# Side-chain replacements in a minibinder against MjaVIP

The target was the putative type II restriction enzyme MjaVIP from Methanocaldococcus jannaschii.

Target sequence: MLHFGGFIMEINHISKILEKEREEYIRNKVEEYLKQGFSKDDAVNKANQSWRTYIGHRIQDVIYNLLKKFLKDSGLKVTTDKALNNRNLPEELDKVKRLIAINYGEYLFLPDADVIVYKVENNDIKIIAIISVKNSFRERRFETTYWKLKLKESPVTSHIKVFLATPDKDNEISYKCPNGKPKKMRIILEYELDGIYFLKEDFEETEKAKHFGKIVEDIIEISKKL

Starting binder sequence: SDREKIAEQMIEFAEYLIRIAEEYLEQGKPKFAIMWLEMAVKLLQDALTLARKNNLDELAERIEKLIERAKELIERAEKIKES

This is the structural model for those sequences.
């Protein structure tokens, strides 16, 4: 078994590297919104919202590219929810989309599955894992657990592993409370999800809460069992 | 070999990081380009160590050229930052 984790330590700093862009990004976006006629207060609020979207997409893109490159030789393919929302999907991706969709009567929704790992065997597609990427948990704290619960409701999707990858920028799940107990959000996420992979060096490690560098090995091992 | 596959994976990911940095240079943002290039160099140095330990000479030469290119981009970015 090849050990991936030693050289992945550099990725643990991705949020810190991106955060150094924040001041310039915010300044440029405020200027843009002011030119569009927004008040100063509104421009600042919109710029901060834009930043949160931007940094989230950048972290997701890095994770996607890492997984795509490191899983390729294990017979595993990687796609994104963005790719699945394109018109005129290739047959393979259309099958992936249908295999992860949640049925709400007349409507089908994709789970919050920023990155999807699957394999193709004998012209059959098996979804291995979905990875939700969160920089912070301010607005949609339990969205990922909701999708895990929905996937568990059907025998055709109950095998899909649901992982959370996060730098946990605001330390909302990394550490215990002062009284020594885990934070409530951490307890729920760790209980419901199949794993939490931290893009940072310091956090409370458990069997399910690991350094992000472990995710490649874990996905490969899971795929061998399916 | 498994070691060769890992080294190639590291190279491919480093090339992605370099492309990000090149985009920052095209945007006139050398400070950010340097940050991504430094991450790429560290990854390539790890890949070089792996390649040399496993006598993967052809890969080691490829990695050395990529490190040299990344360092040249850092030097270019430093000059742009200071002007």
């Amino acid at each position: 078994m090849l050990h991936f984790g030693g050289f992945i330590m550099e990725i643990n700093h991705i949020s810190k590297i991106l955060e150094k862009e924040r001041e310039e990004y915010i300044r440029n976006k405020v200027e843009e919104y002011l030119k569009q006629g927004f008040s100063k207060d509104d421009a600042v609020n919109k710029a901060n919202q834009s930043w949160r979207t931007y940094i989230g997409h950048r972290i997701q893109d890095v994770i996607y590219n890492l997984l795509k490159k490191f899983l390729k030789d294990s017979g595993l393919k990687v796609t994104t929810d963005k790719a699945l929302n394109n018109r005129n999907l290739p047959e393979e991706l259309d099958k992936v989309k249908r295999l992860i969709a949640i049925n709400y009567g007349e409507y089908l929704f994709l789970p919050d599955a920023d990155v999807i790992v699957y394999k193709v065997e004998n012209n059959d597609i098996k979804i291995i894992a979905i990875i939700s990427v969160k920089n912070s948990f301010r607005e949609r704290r339990f969205e990922t657990t909701y999708w895990k619960l929905k996937l568990k409701e059907s025998p055709v999707t109950s095998h899909i592993k649901v992982f959370l990858a996060t730098p946990d920028k605001d330390n909302e799940i990394s550490y215990k409370c002062p009284n020594g107990k885990p934070k409530k959000m951490r307890i729920i996420l760790e209980y419901e999800l199949d794993g939490i992979y931290f893009l940072k060096e310091d956090f409370e490690e458990t069997e399910k809460a690991k350094h992000f560098g472990k995710i490649v090995e874990d996905i490969i091992e899971i795929s061998k069992k399916l | 070999s498994d070691r060769e596959k890992i080294a190639e994976q590291m190279i491919e990911f480093a090339e992605y990081l370099i492309r990000i940095a090149e985009e920052y240079l095209e945007q006139g943002k050398p400070k950010f380009a340097i940050m991504w290039l430094e991450m790429a160099v560290k990854l390539l140095q790890d890949a070089l160590t792996l390649a040399r330990k496993n006598n993967l000479d052809e890969l080691a030469e490829r990695i050395e050229k990529l490190i040299e290119r990344a360092k040249e981009l850092i030097e270019r970015a430093e000059k742009i930052k200071e002007s």

All structures and outcomes here were computed rather than measured, so read each effect on binding as a prediction.

## Candidate 1: E12N

Glu12, in the binder's first helix, lay against target Lys69 and formed a salt bridge with target Lys72. The E12N variant was predicted to lose much of its affinity, and the starting design was kept.

The variant could not be placed reliably on the target. Asparagine is shorter and uncharged, so it probably gave up the attraction to these lysines.

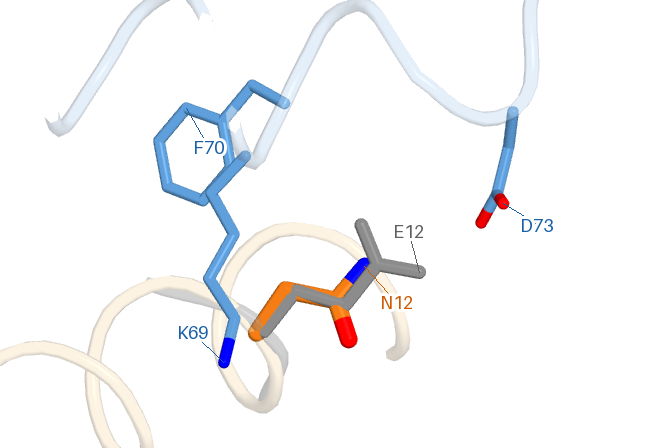
E12N near target Lys69, Phe70 and Asp73, with the old binder overlaid on the new pose, the old side chain gray, the new one orange and target residues blue. In every panel, a dashed line is a polar contact in that particular model; the description keeps to bonds found in a majority of the models.

## Candidate 2: M10L and F13V

In the binder's first helix, Met10 touched target Phe7 and Phe70, while Phe13 spanned target Ile11, Val62, Asn65, Leu66, Lys69 and Phe70. Together, M10L and F13V left the predicted hold on the target far looser, and the pair was dropped.

No dependable binding arrangement emerged. A small valine plausibly could not cover the broad, largely nonpolar surface under the phenylalanine ring, although this candidate alone could not separate the two replacements.

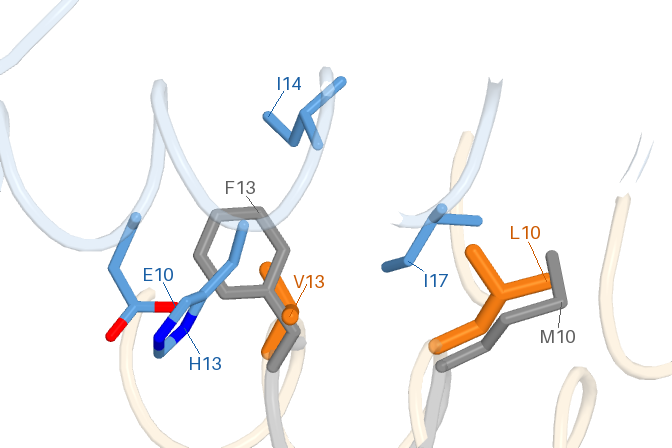
F13V and M10L with target Glu10, His13, Ile14 and Ile17, the old binder overlaid on the new pose.

## Candidate 3: M10L and K42R

M10L was now paired with K42R in the second helix, where the binder's Lys42 had rested against target Glu10. This variant was predicted to bind better than the start and became the best design so far.

Arg42 added a salt bridge to target Glu10, and Leu10 kept contact with target Phe7. Elsewhere, binder Ile6 reached target Phe4, while binder Trp36 lost target Ile14 and Val62. The new charge pair may explain the gain, though neither replacement was tested alone. Since leucine was tolerated here, F13V looked the likelier cause of the previous loss.

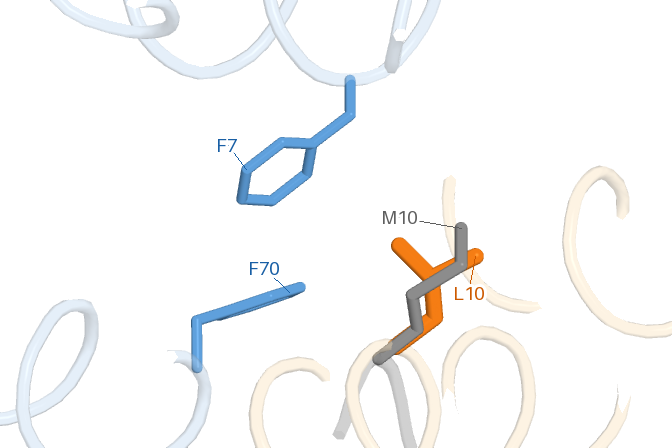
M10L beside target Phe7 and Phe70.

## Candidate 4: L10T

The binder's Leu10 sat against the ring of target Phe7. With L10T, predicted binding deteriorated sharply relative to the best design so far, so leucine stayed.

The modelled placement was too uncertain to read contacts from. Methionine and leucine both offer a sizeable nonpolar surface, whereas threonine is short, polar and less comfortable in a helix, which probably made it a poor partner for this aromatic patch.

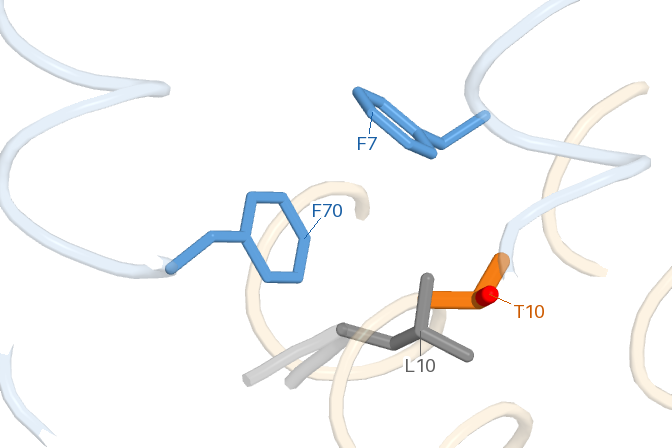
L10T with target Phe7 and Phe70.

## Candidate 5: R42Q

R42Q replaced the binder arginine that formed a salt bridge with target Glu10. Interaction with the target was expected to be strongly disfavored, and Arg42 was retained.

The complex had no trustworthy geometry. Glutamine can donate hydrogen bonds but lacks the positive charge shared by lysine and arginine, which suggested that charge mattered here.

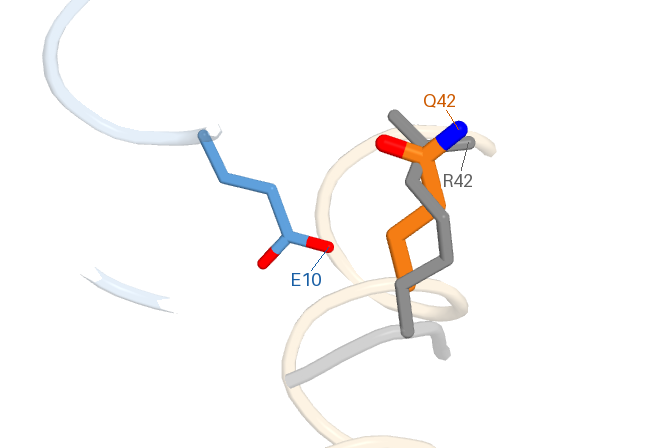
R42Q and target Glu10.

## Candidate 6: M35E

Met35, in the binder's second helix, leaned on target Lys20. M35E appeared to leave the computed affinity much higher, and it joined M10L and K42R in the best design so far.

Glu35 kept that contact, added a salt bridge to the same lysine and also touched target Ile17. Glutamate probably suited the site because its carbon stem could still pack while its tip paired with the positive charge.

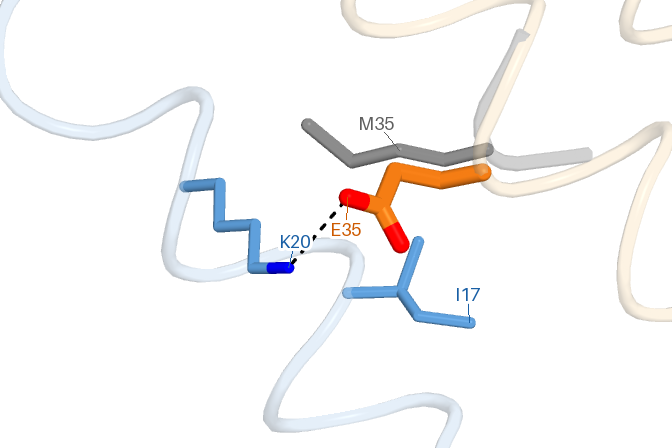
M35E beside target Ile17 and Lys20.

## Candidate 7: D2M, L10F, K29N and R42H

In the updated binder, Asp2 grazed target Leu2, and Leu10 touched target Phe7 and Phe70. Lys29, in a loop, and Arg42 formed salt bridges with target Glu24 and Glu10, respectively. The variant carrying D2M, L10F, K29N and R42H lost a great deal of predicted affinity and was set aside.

Met2 made no lasting contact, and Phe10 exchanged target Phe7 for Phe4. Asn29 only brushed target Glu24, while His42 made a hydrogen bond to target Glu10. Losing the salt bridges was a plausible cause, but the bulkier ring at binder position 10 may have contributed.

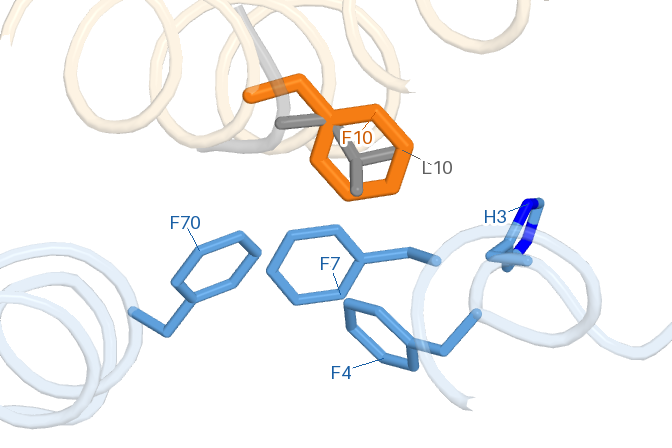
L10F among target His3, Phe4, Phe7 and Phe70.

## Candidate 8: D2W, I20Q and Y24H

Along the binder's first helix, Asp2 and Ile20 lightly touched target Leu2 and Arg58, respectively, and Tyr24 hydrogen-bonded to target Glu21 and Arg58. D2W, I20Q and Y24H left the modelled grip much looser, and none was kept.

Trp2 settled against target Leu2, which binder Ile6 no longer touched, and Gln20 skimmed target Arg58 and Asp61. His24 still bonded to target Glu21 but lost its packing there and the bond to Arg58. Histidine may have been too short to stand in for tyrosine, although its effect was not isolated.

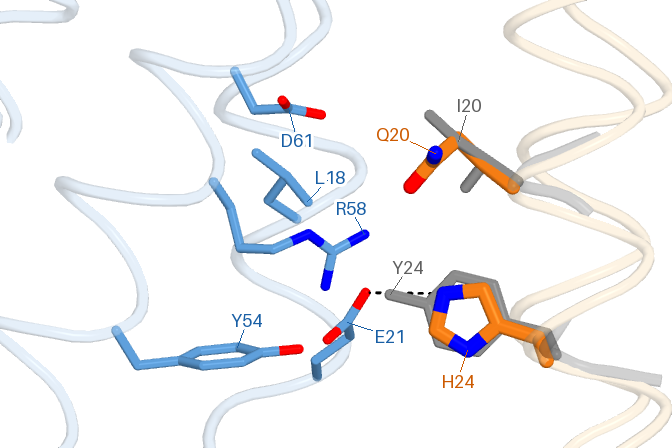
Y24H and I20Q with target Leu18, Glu21, Tyr54, Arg58 and Asp61.

## Candidate 9: I20F, K29H, M39R and L50V

Binder Ile20 brushed target Arg58, and binder Lys29 paired with target Glu24. In the second helix, Met39 covered target Glu10, Ile11, Ile14 and Ile17, and Leu50 met target Phe7. The variant with I20F, K29H, M39R and L50V was predicted to bind far worse and was discarded.

Its position on the target was uncertain. Burying a charged arginine among isoleucines is generally costly, making M39R a reasonable suspect, but any of the replacements could have shared the blame.

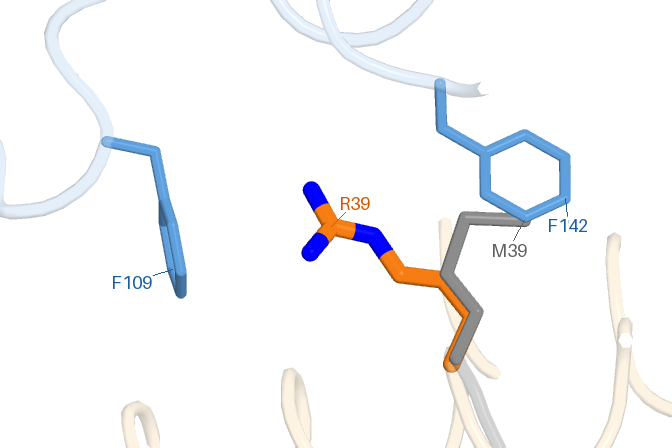
M39R with target Phe109 and Phe142, the old binder overlaid on the new pose.

## Candidate 10: I6L, I20L, M39L and D46M

Binder Ile6 contacted target Leu2, Phe4 and Phe7, while binder Ile20 grazed target Arg58. The binder's Met39 lay over the target's isoleucine patch, and its Asp46, also in the second helix, sat near the like charge of target Glu10. With I6L, I20L, M39L and D46M, predicted binding improved, and all four entered the best design so far.

Met46 nestled against target Gly6, Phe7 and Glu10, and binder Lys31 gained a salt bridge to target Glu24. Leu39 retained target Glu10 and Ile17, while Leu6 and Leu20 made only glancing contacts. Trading charge repulsion for packing at position 46 was a likely benefit, though the credit could not be divided.

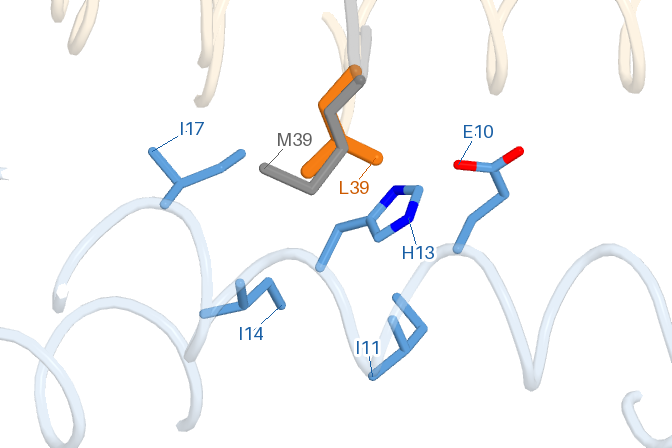
M39L with target Glu10, Ile11, His13, Ile14 and Ile17.

## Candidate 11: E12W and R42S

Binder Glu12 paired with target Lys72, and binder Arg42 paired with target Glu10 while now also hydrogen-bonding to target His13. Under E12W and R42S, the interaction was predicted to be heavily disfavored, so both charged residues stayed.

No reliable complex was obtained. Neither tryptophan nor serine can form a salt bridge, and the loss agreed with the earlier single replacements that removed these charges.

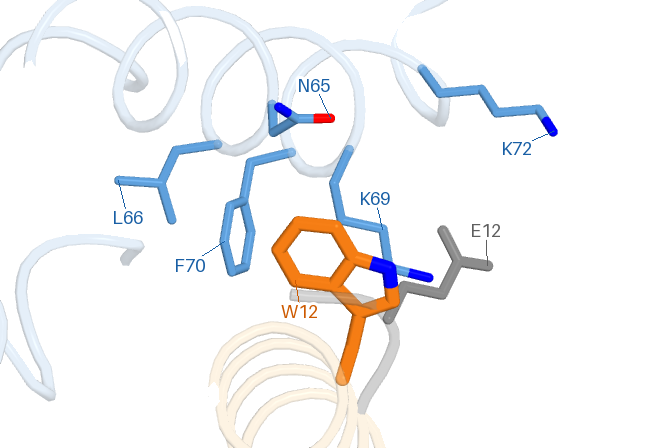
E12W with target Asn65, Leu66, Lys69, Phe70 and Lys72.

## Candidate 12: F32R and E35W

In the binder's second helix, Phe32 lay across target Lys20, Glu21 and Glu24, and Glu35 paired with target Lys20. F32R and E35W seemed to leave the predicted affinity far lower, and neither was adopted.

The binder took up a different pose, with Arg32 near the like charge of target Arg58. Trp35 rested on that same target arginine and hydrogen-bonded to target Glu21 and Tyr54. These contacts apparently did not make up for the lost packing and salt bridge.

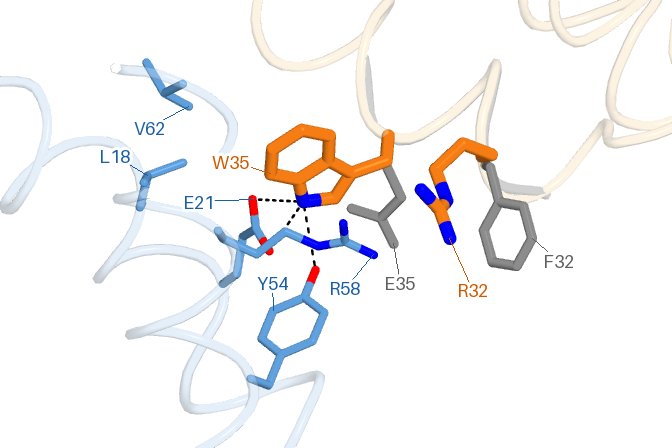
E35W and F32R with target Leu18, Glu21, Tyr54, Arg58 and Val62, the old binder overlaid on the new pose.

## Candidate 13: E35M

E35M restored the starting methionine where binder Glu35 had touched target Ile17 and formed a salt bridge with target Lys20. The variant suffered a large loss of predicted affinity, so glutamate remained.

Met35 touched both residues but could not form the bridge. Binder Gln9 also lost its hydrogen bond to target Asp73, and binder Tyr24 lost contact with target Glu21. With local packing preserved, this reversal supported the inference that the charge was what helped at position 35.

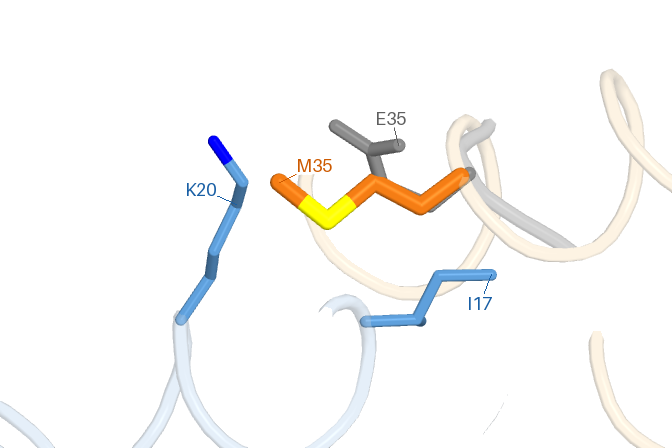
E35M beside target Ile17 and Lys20.

## Candidate 14: E12D, F32D and L43N

Binder Glu12 engaged target Lys69 and Lys72, and binder Phe32 covered target Lys20, Glu21 and Glu24. Leu43, in the binder's second helix, touched target Glu10. E12D, F32D and L43N left the predicted hold far weaker and were rejected.

The placement was too doubtful for contacts to explain the result. Asp12 kept the charge but had less reach, Asp32 may have repelled the target's glutamates, and Asn43 gave up nonpolar surface.

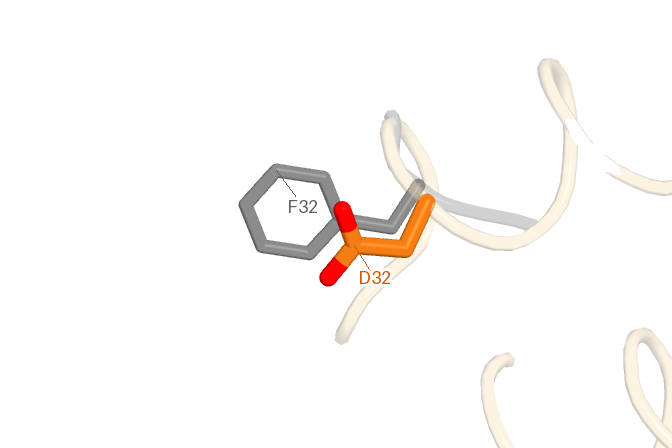
F32D with the old binder overlaid on the new pose and no target residue close enough to draw.

## What the predictions favor

The best design overall was candidate 10, which carried I6L, M10L, I20L, M35E, M39L, K42R and D46M and was predicted to bind far better than the start.

Final binder sequence: SDREKLAEQLIEFAEYLIRLAEEYLEQGKPKFAIEWLELAVRLLQMALTLARKNNLDELAERIEKLIERAKELIERAEKIKES

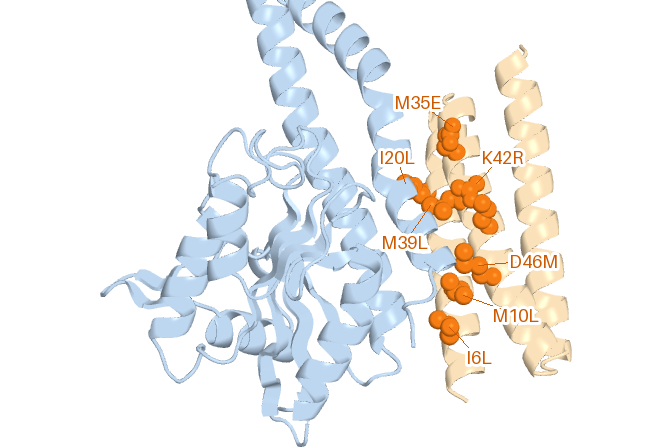
The whole final complex, with the target pale blue, the binder pale orange and side chains that differ from the start as orange spheres.

The predictions favored a nonpolar center, with binder Leu10 and Met46 near target Phe7, binder Phe13 across target Val62, Leu66 and Phe70, and binder Trp36 and Leu39 around target Ile17. Around it they favored long, complementary charges: binder Glu12, Glu35 and Arg42, facing target Lys72, Lys20 and Glu10, respectively. Single replacements supported positions 10, 12, 35 and 42, whereas the case for Met46 and for aromatic Phe13, Tyr24 and Phe32 rested on combined changes.

The clearest things to avoid in the binder were neutralizing those salt-bridging residues and putting a small polar side chain at position 10. More tentatively, the predictions argued against shrinking Phe13 or Tyr24, placing charges at positions 32 or 39, and leaving an acidic residue at position 46 beside target Glu10.